A tyrosine sits among valines, lysines and arginines on a helical patch of adenylate kinase from Dactylosporangium matsuzakiense. This patch is the target of a 66-residue minibinder.

Target sequence: MTAQAPLEPICVIGPPGAGKTTLSEALGSRLNVSVLRPRELADFAAQRYPATAGLFQRDAAGLISDEALGLALRISLEQHEGFIVFENLPWSVVQLVDLYRAAGRALRVVALDGPDELLLRRRAERRYCPRCYPRPAGRHSSNTCGTCGTKLAARPDDEHDAFLHRLHERRETTTKILKYAAALHVHVLPMAADHQFADDAIEPFAAVTRWLETNEIRRQTR

Starting binder: MKITKEDLEFRKEIKRKVENGEDLSLKDADDALFLFALIQGLSKDEEFIDDSFELFLEIVKKYFLQ

All structures and binding effects here are computed, and it would take experiments to confirm them. Each variant makes one change to the parent sequence, meaning the best binder design so far.

Problem. What happens on changing methionine 1 to asparagine, in the binder's opening loop?

Solution. Predicted affinity is lower, and Met1 stays. Met1 rests against the target's Glu67 and makes a backbone hydrogen bond with it, whereas the variant cannot be placed reliably on the target. Asparagine offers the same backbone, so its shorter side chain may be the drawback.

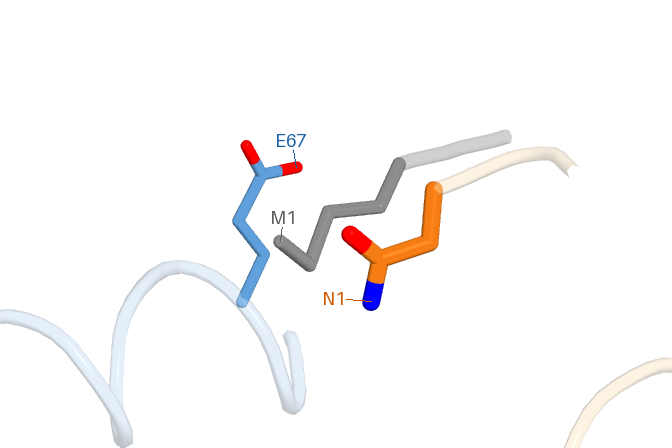
Methionine 1 to asparagine near the target's Glu67, with the old side chain gray, the new one orange and the target residue blue. Each close-up shows one of several predicted models, with close polar atoms joined by dashes; the text counts only contacts that most of the models share.

Problem. At the binder's other end, what comes of changing glutamine 66 to asparagine?

Solution. Computed binding goes up, and Asn66 enters the parent sequence. Neither amide keeps a lasting contact with the target, so the contacts do not explain the gain.

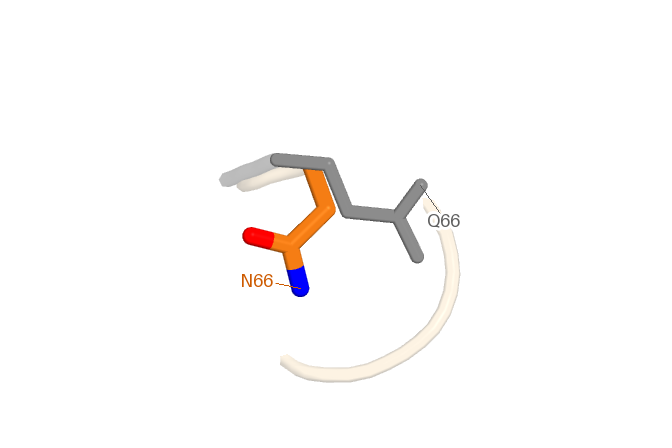
Glutamine 66 to asparagine, with no target residue near enough to draw.

Problem. How does the binder respond to changing phenylalanine 53 to serine in helix 3?

Solution. The predicted loss is large, and Phe53 is retained. Its ring lies against the target's Lys179, Tyr180 and Ala183, while serine leaves the binder without a dependable pose. A small polar group probably cannot cover this largely nonpolar surface.

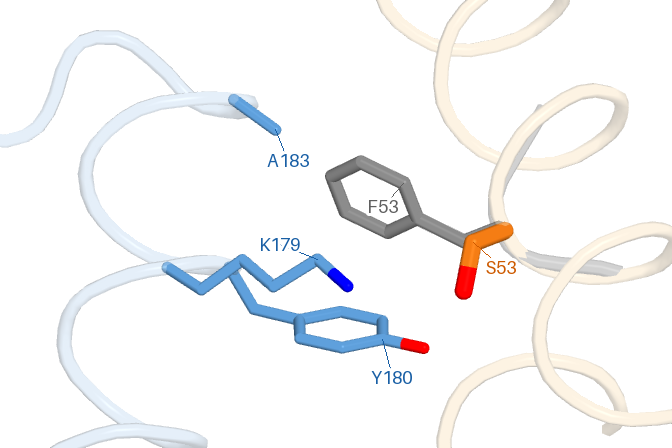
Phenylalanine 53 to serine, laid onto the parent's pose beside target residues Lys179, Tyr180 and Ala183.

Problem. In binder helix 2, what follows from changing leucine 38 to serine?

Solution. The modelled interaction gets much weaker, so Leu38 remains. Leucine meets the target's Val94, and with serine the binder's placement becomes uncertain. The cost may come from losing hydrophobic bulk, or from serine's poorer support of the helix.

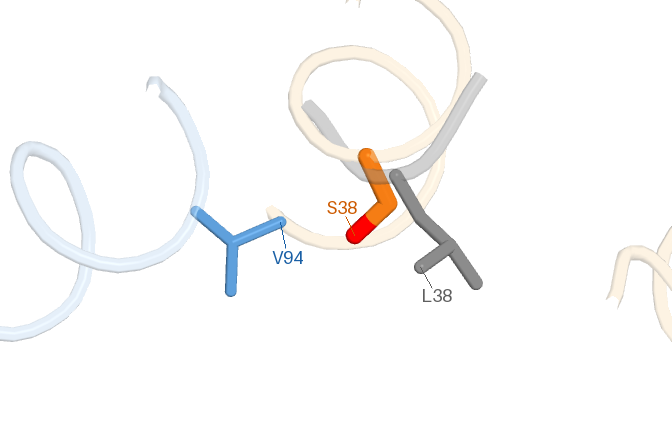
Leucine 38 to serine, superimposed on the parent's pose next to the target's Val94.

Problem. What does changing glutamine 40 to glutamate do in the same helix?

Solution. Predicted binding is improved, and Glu40 is carried forward. Gln40 touches the target's Val93, Lys176 and Tyr180, hydrogen bonding to the tyrosine. Glutamate gives up Val93, keeps the rest and adds a salt bridge to the target's Lys179. A negative charge of nearly the same shape plausibly suits this lysine-lined spot. Elsewhere, binder Asp30 gains a backbone hydrogen bond to target Arg101.

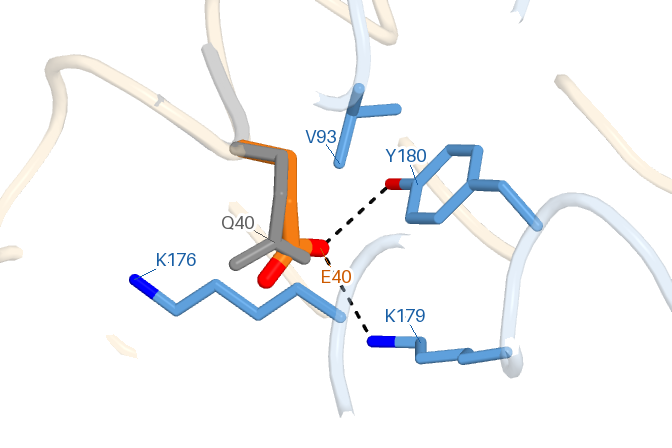
Glutamine 40 to glutamate among target residues Val93, Lys176, Lys179 and Tyr180.

Problem. How does a change of valine 60 to methionine fare in binder helix 3?

Solution. Computed binding goes down sharply, and the parent sequence keeps Val60. Both side chains contact the target's Leu184, but in the variant, binder Ala37 loses touch with target Val97. The longer methionine may shift how the helices sit on the target.

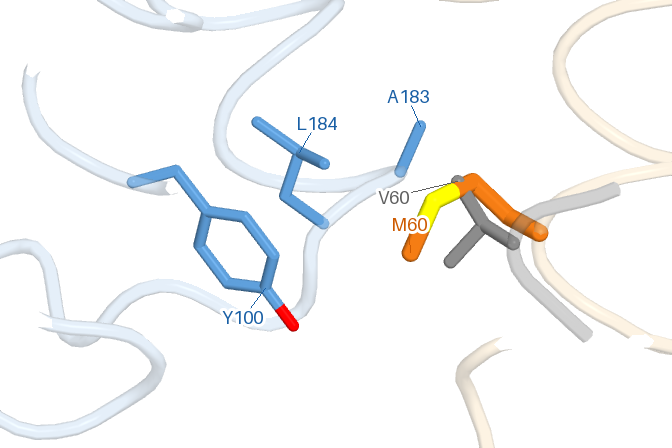
Valine 60 to methionine with target residues Tyr100, Ala183 and Leu184.

Problem. One helical turn earlier, what is the effect of changing phenylalanine 56 to alanine?

Solution. Predicted affinity is far lower, and the change is dropped. Phe56 spans the target's Val97, Tyr180, Ala183 and Leu184, while the alanine variant finds no convincing binding arrangement. Reducing the ring to a methyl group likely hollows out the hydrophobic centre of the interface.

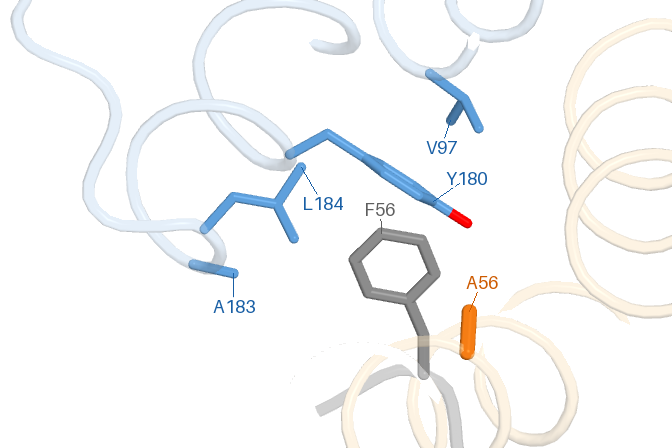
Phenylalanine 56 to alanine facing target residues Val97, Tyr180, Ala183 and Leu184.

Problem. Back in binder helix 2, what results from changing phenylalanine 34 to arginine?

Solution. The modelled interaction gets stronger, and Arg34 joins the parent sequence. Phe34 lies against the target's Val94 and Arg101. Arginine still touches Val94 and also reaches the target's Asp98, forming a salt bridge. That pairing appears to outweigh both the nearby positive charges of target Arg74 and Arg101 and the loss of binder Asp30's backbone hydrogen bond.

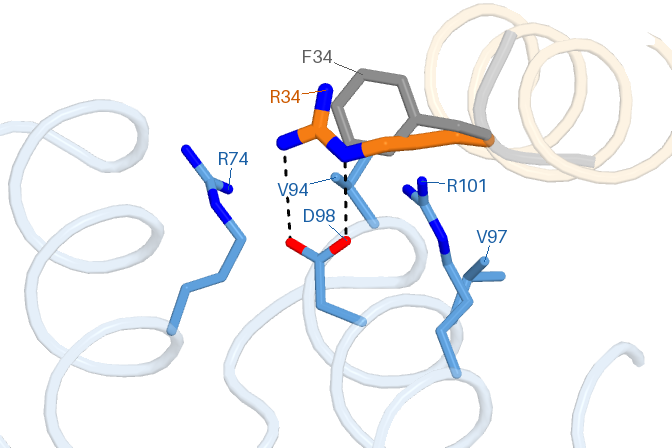
Phenylalanine 34 to arginine amid target residues Arg74, Val94, Val97, Asp98 and Arg101.

Problem. What happens when the binder changes glutamate 40 to lysine?

Solution. Predicted binding is greatly reduced, so Glu40 stays. Glutamate pairs with the target's Lys179 and hydrogen bonds to its Tyr180, but no trustworthy pose emerges with lysine. Repulsion from target Lys176 and Lys179 is the likely cause, consistent with neutral glutamine falling between the two charged residues.

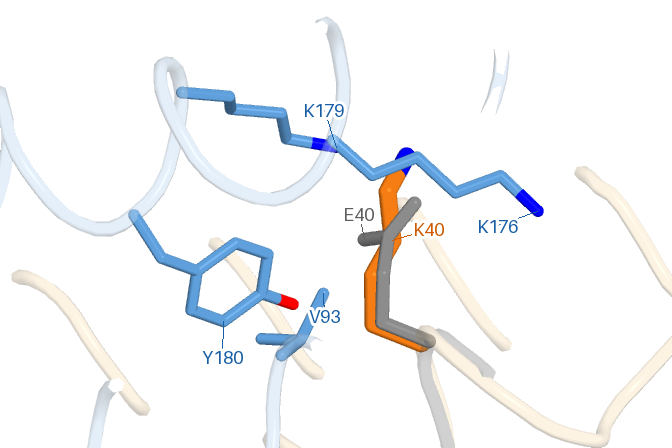
Glutamate 40 to lysine, overlaid on the parent's pose with target residues Val93, Lys176, Lys179 and Tyr180.

Problem. In binder helix 3, what comes of changing isoleucine 49 to threonine?

Solution. Computed binding holds about level, and the parent sequence stands. Ile49 only grazes the target's Lys179, and threonine makes no persistent contact, so there seems to be little to lose.

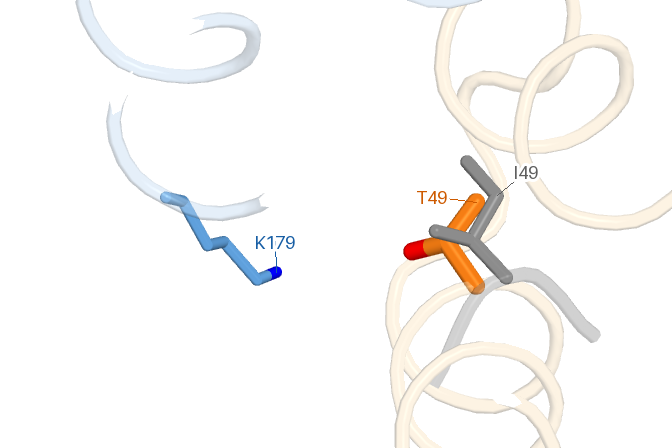
Isoleucine 49 to threonine near the target's Lys179.

Problem. How does changing aspartate 31 to leucine in helix 2 affect the binder?

Solution. Predicted affinity is about the same, and Asp31 is kept. Aspartate just brushes the target's Arg101, while leucine settles against nothing on the target. The position is probably too peripheral for this swap to matter.

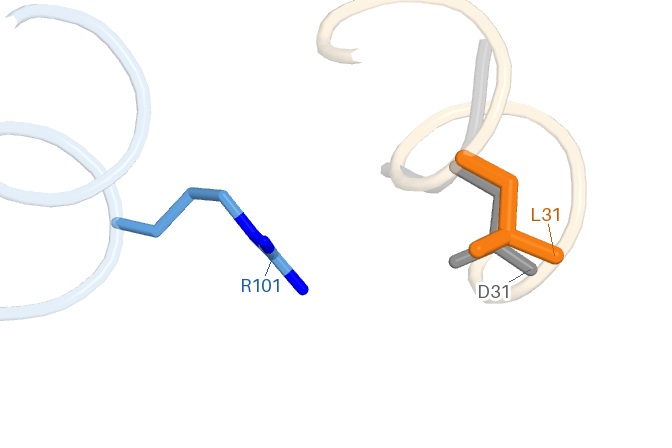
Aspartate 31 to leucine beside the target's Arg101.

Problem. Returning to the binder's first residue, what does changing methionine 1 to lysine do?

Solution. Predicted binding is essentially unchanged, leaving Met1 in place. Lysine leans on the target's Glu67 as methionine does, with no salt bridge despite their opposite charges. Set beside the asparagine variant, this suggests that a long, flexible side chain matters more here than charge.

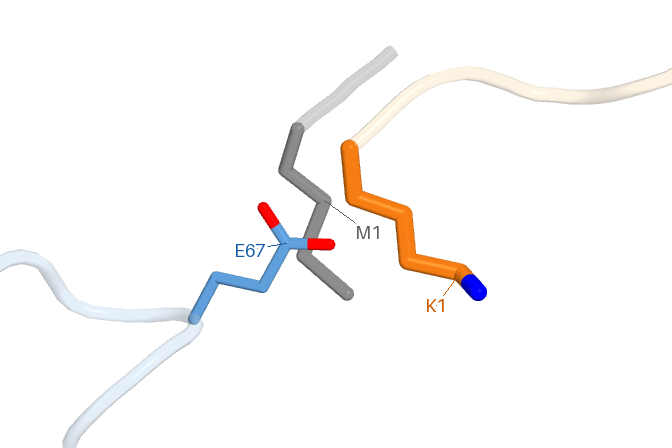
Methionine 1 to lysine next to the target's Glu67.

Problem. What follows from changing aspartate 30 to glutamate in binder helix 2?

Solution. The modelled interaction is about as strong as before, and Asp30 remains. Either acid lies against the target's Arg101 and forms a salt bridge with it. The flexible arginine can presumably accommodate both lengths.

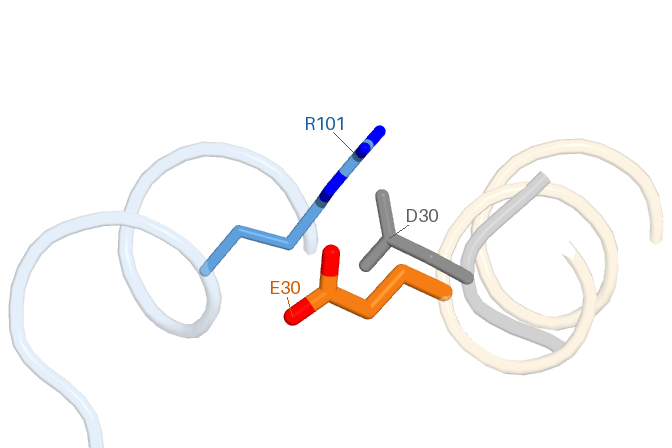
Aspartate 30 to glutamate with the target's Arg101.

Problem. In the binder's tail loop, what is the effect of changing leucine 65 to lysine?

Solution. There is no clear predicted gain or loss, so the change is not adopted. Leu65 touches the target's His185, whereas lysine has no regular partner. This contact at the rim apparently contributes little.

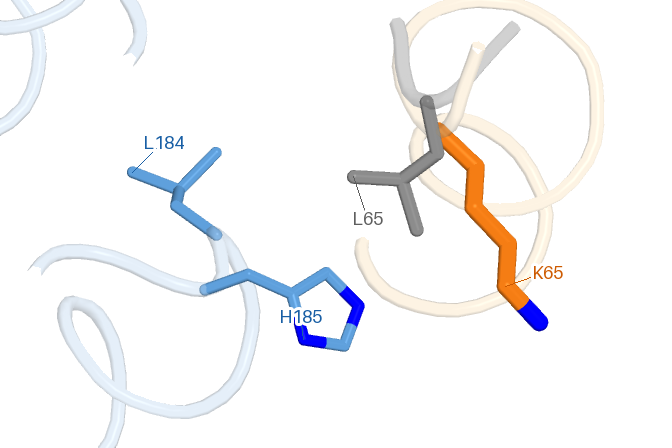
Leucine 65 to lysine near target residues Leu184 and His185.

Problem. How does a change of alanine 37 to glycine fare in binder helix 2?

Solution. Computed binding hardly moves, and Ala37 stays. Its methyl group nestles among the target's Val93, Val94 and Val97, while glycine only skims these and Tyr180. Binder Leu38 also loses target Val94, but binder Glu40 and Phe64 pick up target Val93 and Tyr100, respectively. These new contacts may offset the losses.

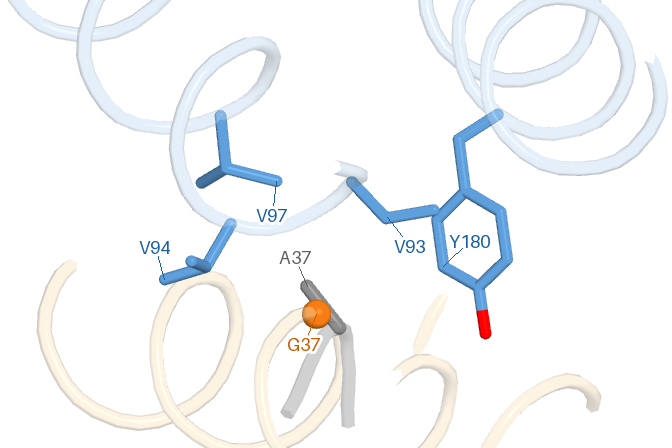
Alanine 37 to glycine opposite target residues Val93, Val94, Val97 and Tyr180.

The best design combines glutamine 66 to asparagine, glutamine 40 to glutamate and phenylalanine 34 to arginine. Its predicted affinity is far higher than that of the starting binder, and its interface is modelled with confidence.

Final binder: MKITKEDLEFRKEIKRKVENGEDLSLKDADDALRLFALIEGLSKDEEFIDDSFELFLEIVKKYFLN

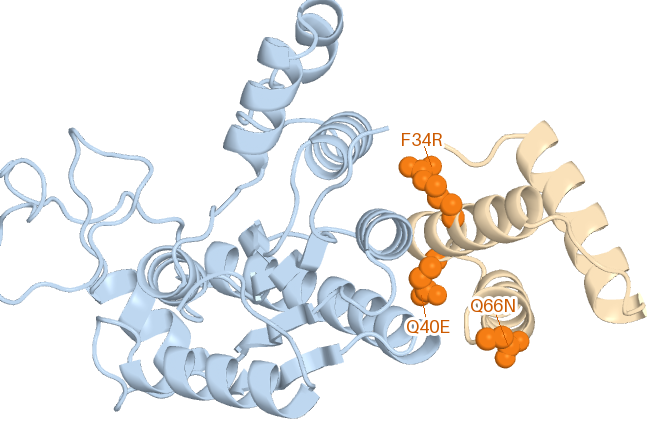
The final complex, with the target pale blue, the binder pale orange and the side chains that differ from the start as orange spheres.

Against this target, the predictions favor a hydrophobic centre flanked by complementary charges. The binder's Phe53 and Phe56 supply large rings for the surface around target Tyr180 and Ala183. Binder position 38 suits a nonpolar leucine near target Val94, and position 60 a compact valine against target Leu184. Around that centre, the models prefer glutamate at binder position 40 for target Lys179 and arginine at 34 for target Asp98, and they accept either acid at 30 for target Arg101. Asparagine at binder position 66 is favored for no evident reason, while 31, 37, 49 and 65 tolerate the changes tried. The predictions argue against small replacements at binder positions 38, 53 and 56, a longer side chain such as methionine at 60, asparagine at 1 and a positive charge at 40.